Side-chain choices for a minibinder against the toxin RelE

The surface this binder covers on RelE, a bacterial addiction module toxin, has two parts. A loop with two prolines and a histidine leads into a strand bearing a phenylalanine, and nearby lies a basic patch of lysines and an arginine. Every structure and outcome here is predicted, and nothing rests on measurement.

Target: MNFESLSEFDKDLKSLLKKYRTLQEDLEILKRILQLRPDAHPPHSFQIDGLGLETCVIKVKKIACKALKGKGVNSGLRLIYAHFEAEDKIVFVELYHKNEKDSEDRERILANFS

Starting binder: GSMGPFWKNPAIGIAIGRKFIEEQGLTPFEISDILYEEWKRKNPGTPFDKKMFDIFDYIDDALQEIYDEYLERKKAAQ

Predicted complex (target, then binder):
Amino acid sequence: MNFESLSEFDKDLKSLLKKYRTLQEDLEILKRILQLRPDAHPPHSFQIDGLGLETCVIKVKKIACKALKGKGVNSGLRLIYAHFEAEDKIVFVELYHKNEKDSEDRERILANFS
Amino acid sequence: GSMGPFWKNPAIGIAIGRKFIEEQGLTPFEISDILYEEWKRKNPGTPFDKKMFDIFDYIDDALQEIYDEYLERKKAAQ
Repeated sequence: MNFESLSEFDKDLKSLLKKYRTLQEDLEILKRILQLRPDAHPPHSFQIDGLGLETCVIKVKKIACKALKGKGVNSGLRLIYAHFEAEDKIVFVELYHKNEKDSEDRERILANFS
Repeated sequence: GSMGPFWKNPAIGIAIGRKFIEEQGLTPFEISDILYEEWKRKNPGTPFDKKMFDIFDYIDDALQEIYDEYLERKKAAQ
């Protein structure tokens, strides 16, 4: 599995690291999970439909954050990624916390995968 | 099953989940899987979309607060 990230995702991660100091380590663990199960697994993740895209774009909750002791997978973090099955590739699109945003950046998705 | 239509009224899902927590000590993660299987059984062929994801997320957030409180009560009783 090849992992790539949008420059906008790298900025998201850099900003979130100020508050969620373990997030680099948490992301490495998440990558290991995604290598085994890259597809959507409701109710914890789902494929975003209705964008008119051929690209598989998935939204995930239940992301562990070690800096949030005692919360387990209930960190409030949300991840958006694109999965290119034929290329065995995942592209990280967006990372946010639900307390700071209500929903994913649909314009970012459309700009990068339409 | 005997579960009400929590996908139309999230308060039903919260009440169901509270009972699972208090009676069986299930986690919100486990309860979410149980609710998903019931939704899927009652809504065959319906895709799990953003609207449903948000409903489950709302129920899950409420259940996490209930579960955290349950754990604190359990510790205080020991």

The 78-residue binder meets this surface with helices 2 and 3 and the loop between them. Each candidate is built on and compared with the reference, meaning the best design so far.

1. As far as predicted binding goes, F29Y is beneficial. On helix 2, the new tyrosine rests against target His44 and Lys62 just as the phenylalanine does, so the contacts don't reveal what the hydroxyl adds. This candidate becomes the reference.

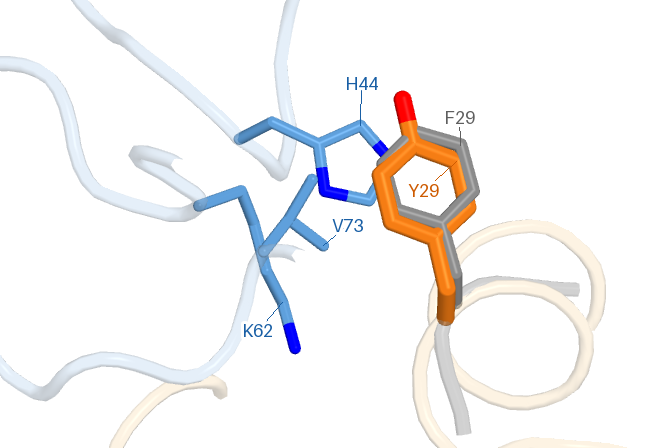
F29Y, with the old side chain gray, the new one orange, and target His44, Lys62 and Val73 blue. Only one of the repeated predictions is pictured each time, with dashes for its possible hydrogen bonds; the text follows the consensus of the predictions, so the two can differ.

2. The binder is modified through D33I, and its computed affinity falls. This helix 2 position trades a hydrogen bond to target His44 for nonpolar contact. Binder Ser32 picks up a bond to that histidine, but apparently cannot compensate, and binder Asp60 loses its salt bridge to target Lys61. Asp33 stays.

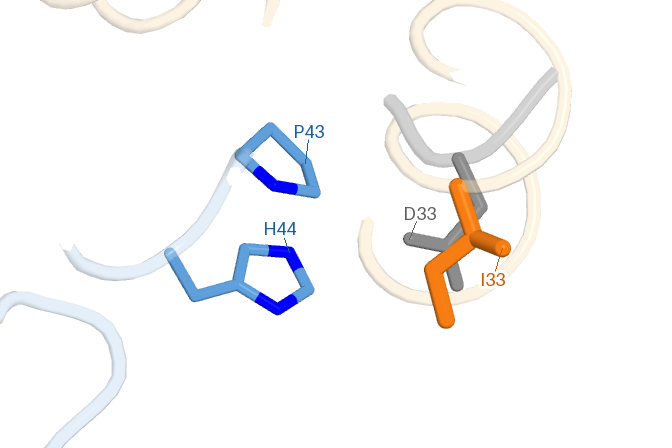
D33I beside target Pro43 and His44.

3. Y29S likely disfavors complex formation. Serine only grazes target His44, Lys62 and Val73, which suggests that a hydroxyl is little use here without a ring to span the gap. Tyr29 is kept.

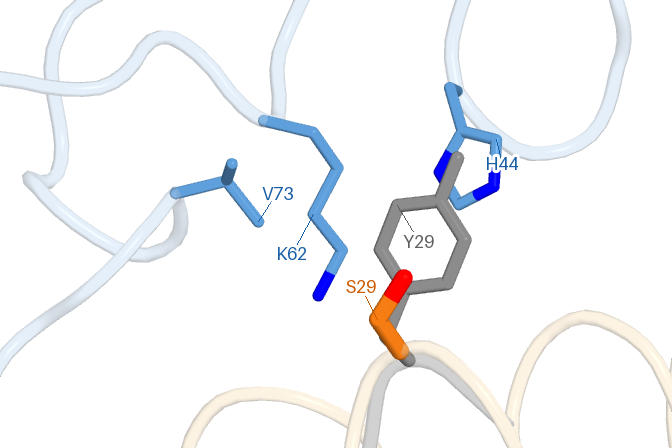
Y29S with target His44, Lys62 and Val73.

4. Quick pass on D60E + E65V: the pair seems to help modelled binding. On helix 3, Glu60 keeps the salt bridges to target Lys61 and Lys62 and also lies against Lys62, perhaps thanks to its longer reach. Binder Phe53 gains a backbone hydrogen bond to target Lys61, and binder Asp57 a salt bridge to target Lys98. Position 65 makes no lasting contact either way, though an indirect contribution is possible. Both substitutions enter the reference.

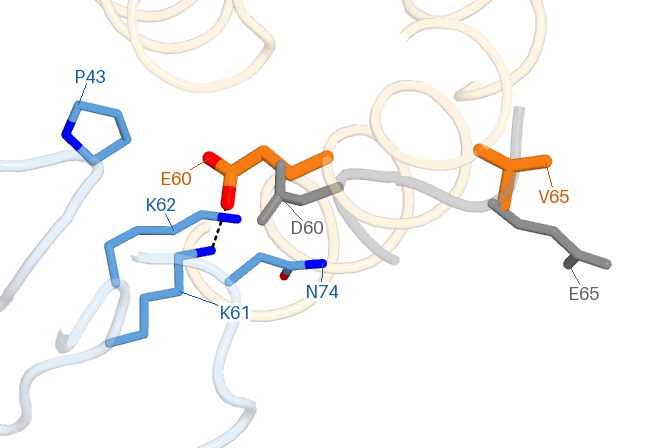
D60E + E65V with target Lys61, Lys62 and Asn74.

5. For predicted binding, F53V is highly detrimental. The phenylalanine on helix 3 touches target Ser45, Phe46, Lys59 and Lys61, while valine reaches only Phe46 and Lys61. Binder Phe48 and Lys50 also lose contacts, so the large ring probably helps seat its neighbors. It stays.

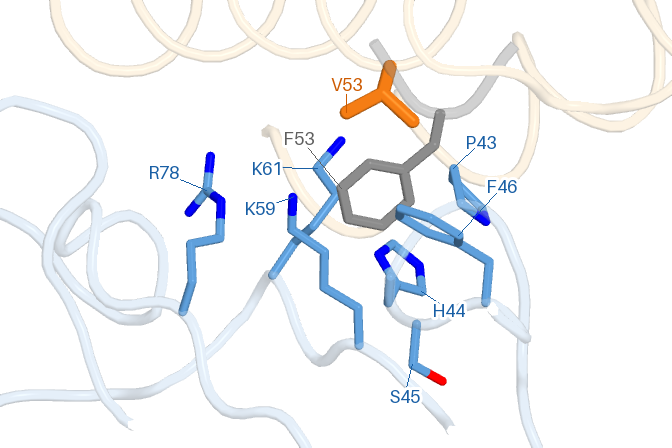
F53V among target Ser45, Phe46, Lys59 and Lys61.

6. With D33M + D61N, expected affinity falls sharply. Met33 leans on target His41 instead of hydrogen bonding to His44, and Asn61 on helix 3 gives up the salt bridge to target Lys98. The whole binder shifts, loosening contacts at target Pro42 and Phe46. This candidate cannot separate the two effects, and both substitutions are dropped.

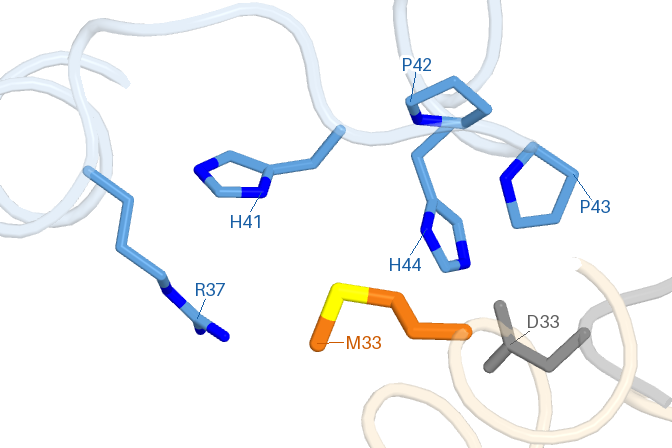
D33M near target His41 and His44.

7. E60K likely disfavors complex formation, and strongly. No reliable bound arrangement emerges, so the new contacts are unknown. Repulsion is the plausible cause, since a positive charge replaces the carboxylate that pairs with target Lys61 and Lys62. Glu60 remains.

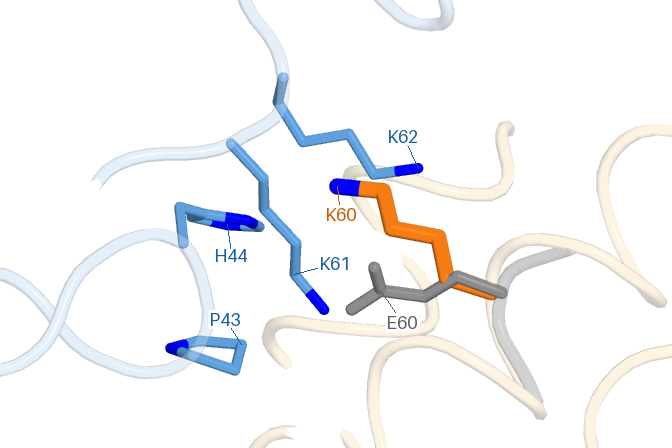
E60K laid onto the reference pose, near target Lys61 and Lys62.

8. A quick look at D49V + E60D: it seems to hurt computed binding. Binder position 49, in the loop, only skims the target before and after. The shorter Asp60 holds target Lys62 but loses Lys61, and binder Phe53 loses its backbone hydrogen bond. Together with candidate 4, this hints that length matters at 60, although neither isolates it. The reference stands.

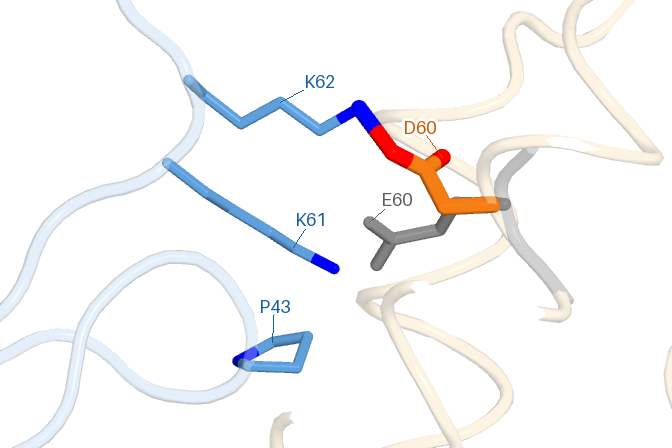
E60D with target Lys61 and Lys62.

9. Where predicted binding is concerned, S32I + F48S is very detrimental. The candidate has no trustworthy pose. In the reference, Ser32 on helix 2 hardly meets the target, whereas the loop residue Phe48 covers target Pro42, Pro43 and Phe46. Losing that ring is the likelier cause, but Ile32 may contribute. Neither is kept.

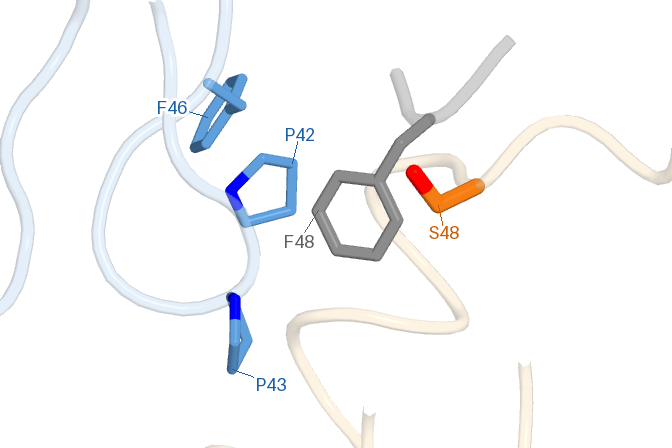
F48S with target Pro42, Pro43 and Phe46.

10. The binder takes on Y36W + F56V, and its modelled affinity drops steeply. Tyr36 on helix 2 normally sits against target Pro42 and Pro43, and Phe56 on helix 3 against Pro43. Aromatic faces suit proline rings, so enlarging one and removing the other may spoil the fit, though no dependable complex is available to check. Both are discarded.

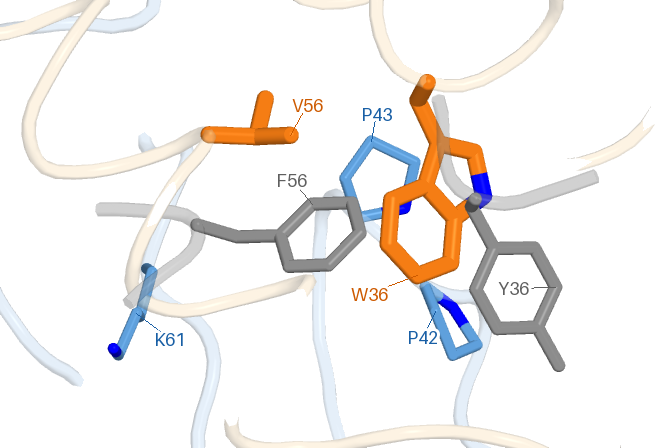
Y36W + F56V around target Pro42 and Pro43.

11. F48Y + D61E likely leaves complex formation about the same. Tyr48 keeps the ring's contacts and adds a hydrogen bond to the backbone of target Pro43, while Glu61 still pairs with target Lys98. Binder Phe53 loses touch with target Ser45. Preserving ring and charge seems tolerated, though opposing effects could cancel. The reference is unchanged.

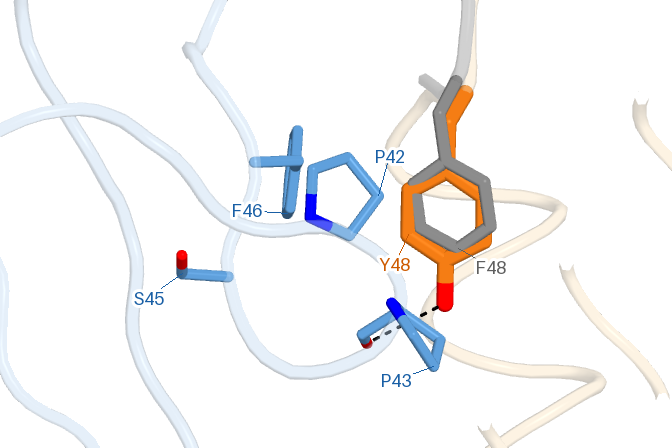
F48Y beside target Pro42, Pro43 and Phe46.

12. Quick pass on Q64T: it seems to hurt predicted binding badly. Glutamine on helix 3 lies against target Asn74, and threonine hydrogen bonds to it instead. Meanwhile binder Asp57 loses its salt bridge to target Lys61, and Glu60 its close fit against target Lys62. A short, beta-branched residue may disturb how this helix sits. Gln64 stays.

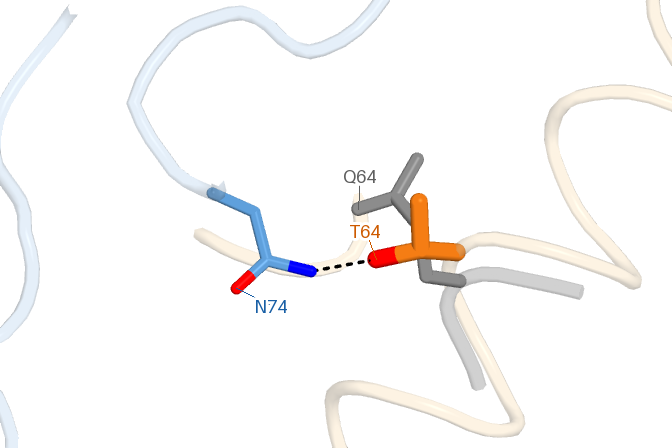
Q64T next to target Asn74.

13. As far as computed binding goes, Y36L is strongly detrimental. Leucine still touches target Pro42 and Pro43, so the contacts alone don't explain the loss. A flat aromatic face may stack on prolines better than a branched chain can. Tyr36 is retained.

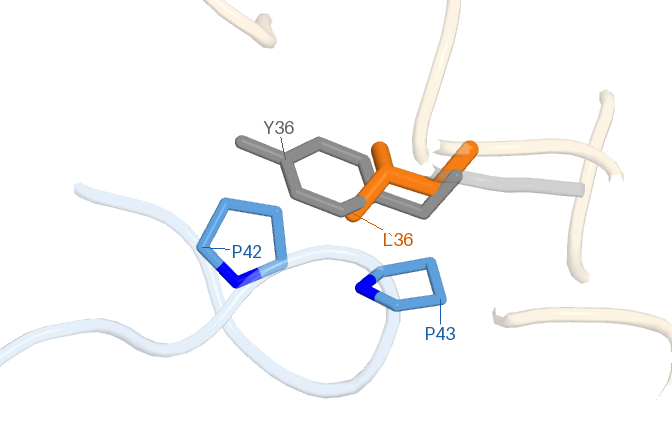
Y36L against target Pro42 and Pro43.

14. Through F48P + D57A, the binder's expected affinity falls a long way. The pair removes both the ring covering the target's prolines and a helix 3 carboxylate that bridges target Lys61, Arg78 and Lys98. The candidate cannot be placed with confidence, and either loss could be responsible. Neither substitution carries forward.

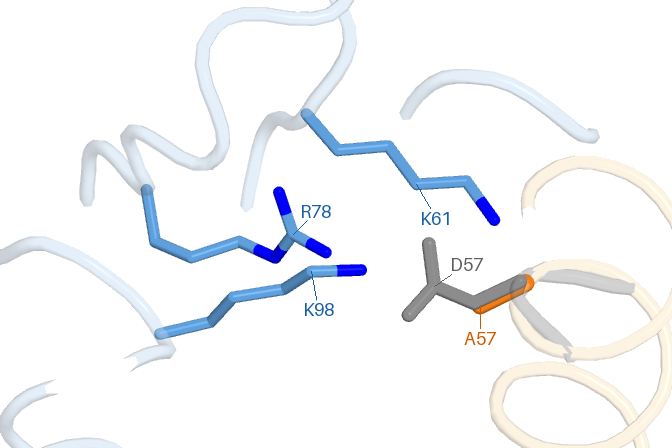
D57A laid onto the reference pose, with target Lys61, Arg78 and Lys98.

15. D33E likely favors complex formation. Glutamate keeps the hydrogen bond to target His44 and also nestles against it, so the extra methylene appears to add contact without sacrificing the polar end. Binder Glu60 fits less closely against target Lys62 but keeps its salt bridges. This becomes the reference.

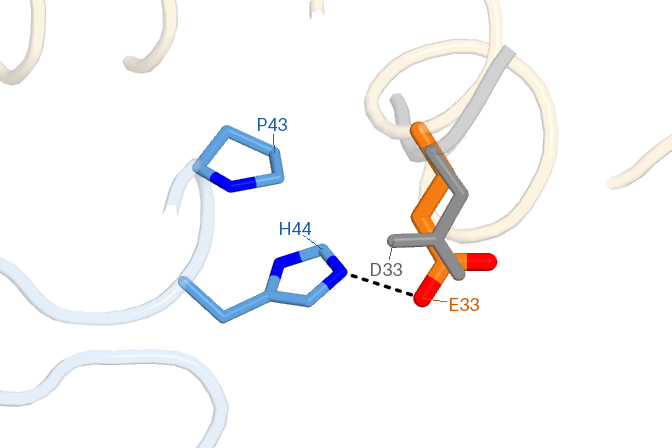
D33E beside target Pro43 and His44.

16. In brief, D61N seems to hurt modelled binding severely. The neutral amide hydrogen bonds to target Asn74 in place of the salt bridge to Lys98, and binder Asp57 loses that lysine too. Charge appears to be what counts here, and this substitution could explain much of candidate 6. Asp61 stays.

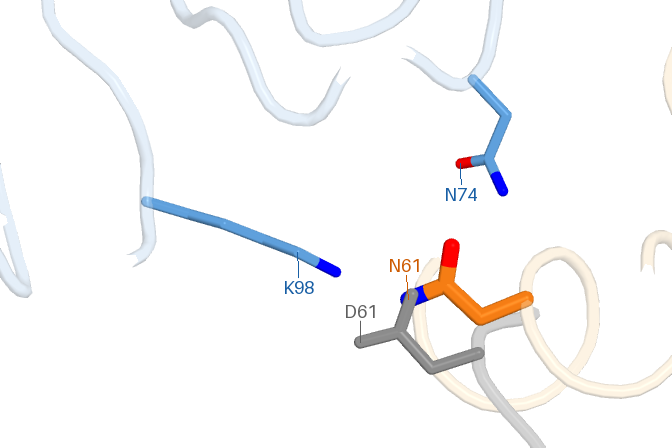
D61N with target Asn74 and Lys98.

17. For predicted binding, E33V is detrimental. Valine only brushes target Pro43 and His44, and binder Phe48 slips off target Phe46. As with isoleucine, binder Ser32 takes up a hydrogen bond to His44, apparently an inadequate replacement. Glu33 is kept.

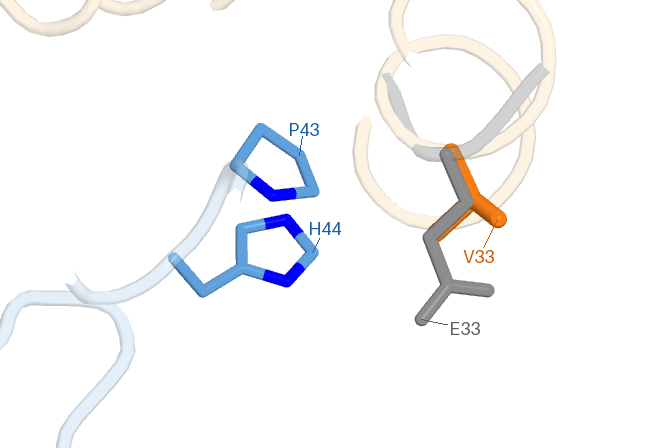
E33V near target Pro43 and His44.

18. The binder is modified through K50V + F53W, and its computed affinity holds roughly steady. Val50 on helix 3 still touches target Phe46 and removes a positive charge near target Lys59. Trp53 extends the ring's contacts to target Val60 but lacks the backbone hydrogen bond to Lys61, and binder Glu33 loses its bond to target His44. Gains and losses may balance, and the reference stands.

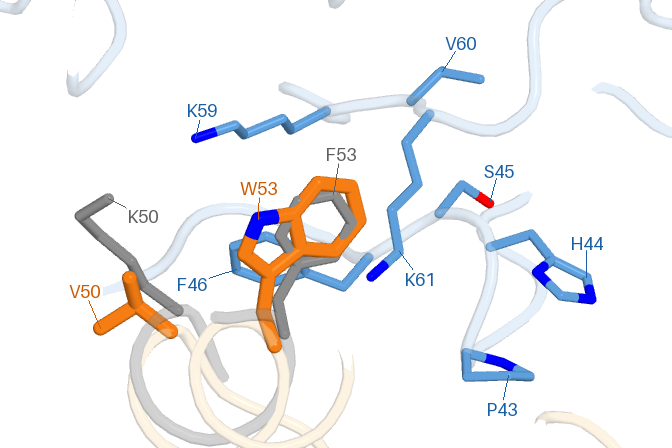
K50V + F53W with target Phe46, Lys59, Val60 and Lys61.

The best design overall is candidate 15, which carries F29Y + D33E + D60E + E65V and is predicted to bind far better than the start, with a confidently modelled interface.

Final binder: GSMGPFWKNPAIGIAIGRKFIEEQGLTPYEISEILYEEWKRKNPGTPFDKKMFDIFDYIEDALQVIYDEYLERKKAAQ

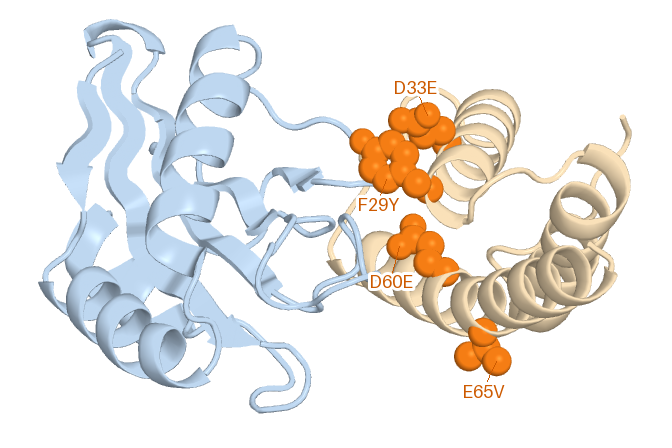
The final complex, with the target pale blue, the binder pale orange and the substituted side chains as orange spheres.

Against this target, the predictions favor aromatic rings over the stretch from Pro42 to Phe46. On the binder, that means tyrosine at 29 and 36 and large rings at 48 and 53, probably also at 56, although the evidence for 48 and 56 comes only from paired substitutions. Target His44 is best served by a glutamate at binder position 33, which offers both a hydrogen bond and close contact.

Facing the basic patch, the predictions favor carboxylates at binder positions 57, 60 and 61, probably with the longer glutamate at 60, and a glutamine at 64. They argue against swapping rings for small or aliphatic residues, making position 33 nonpolar, and neutralizing or reversing the acids. A new hydrogen bond to target Asn74 is a poor trade when salt bridges are lost with it.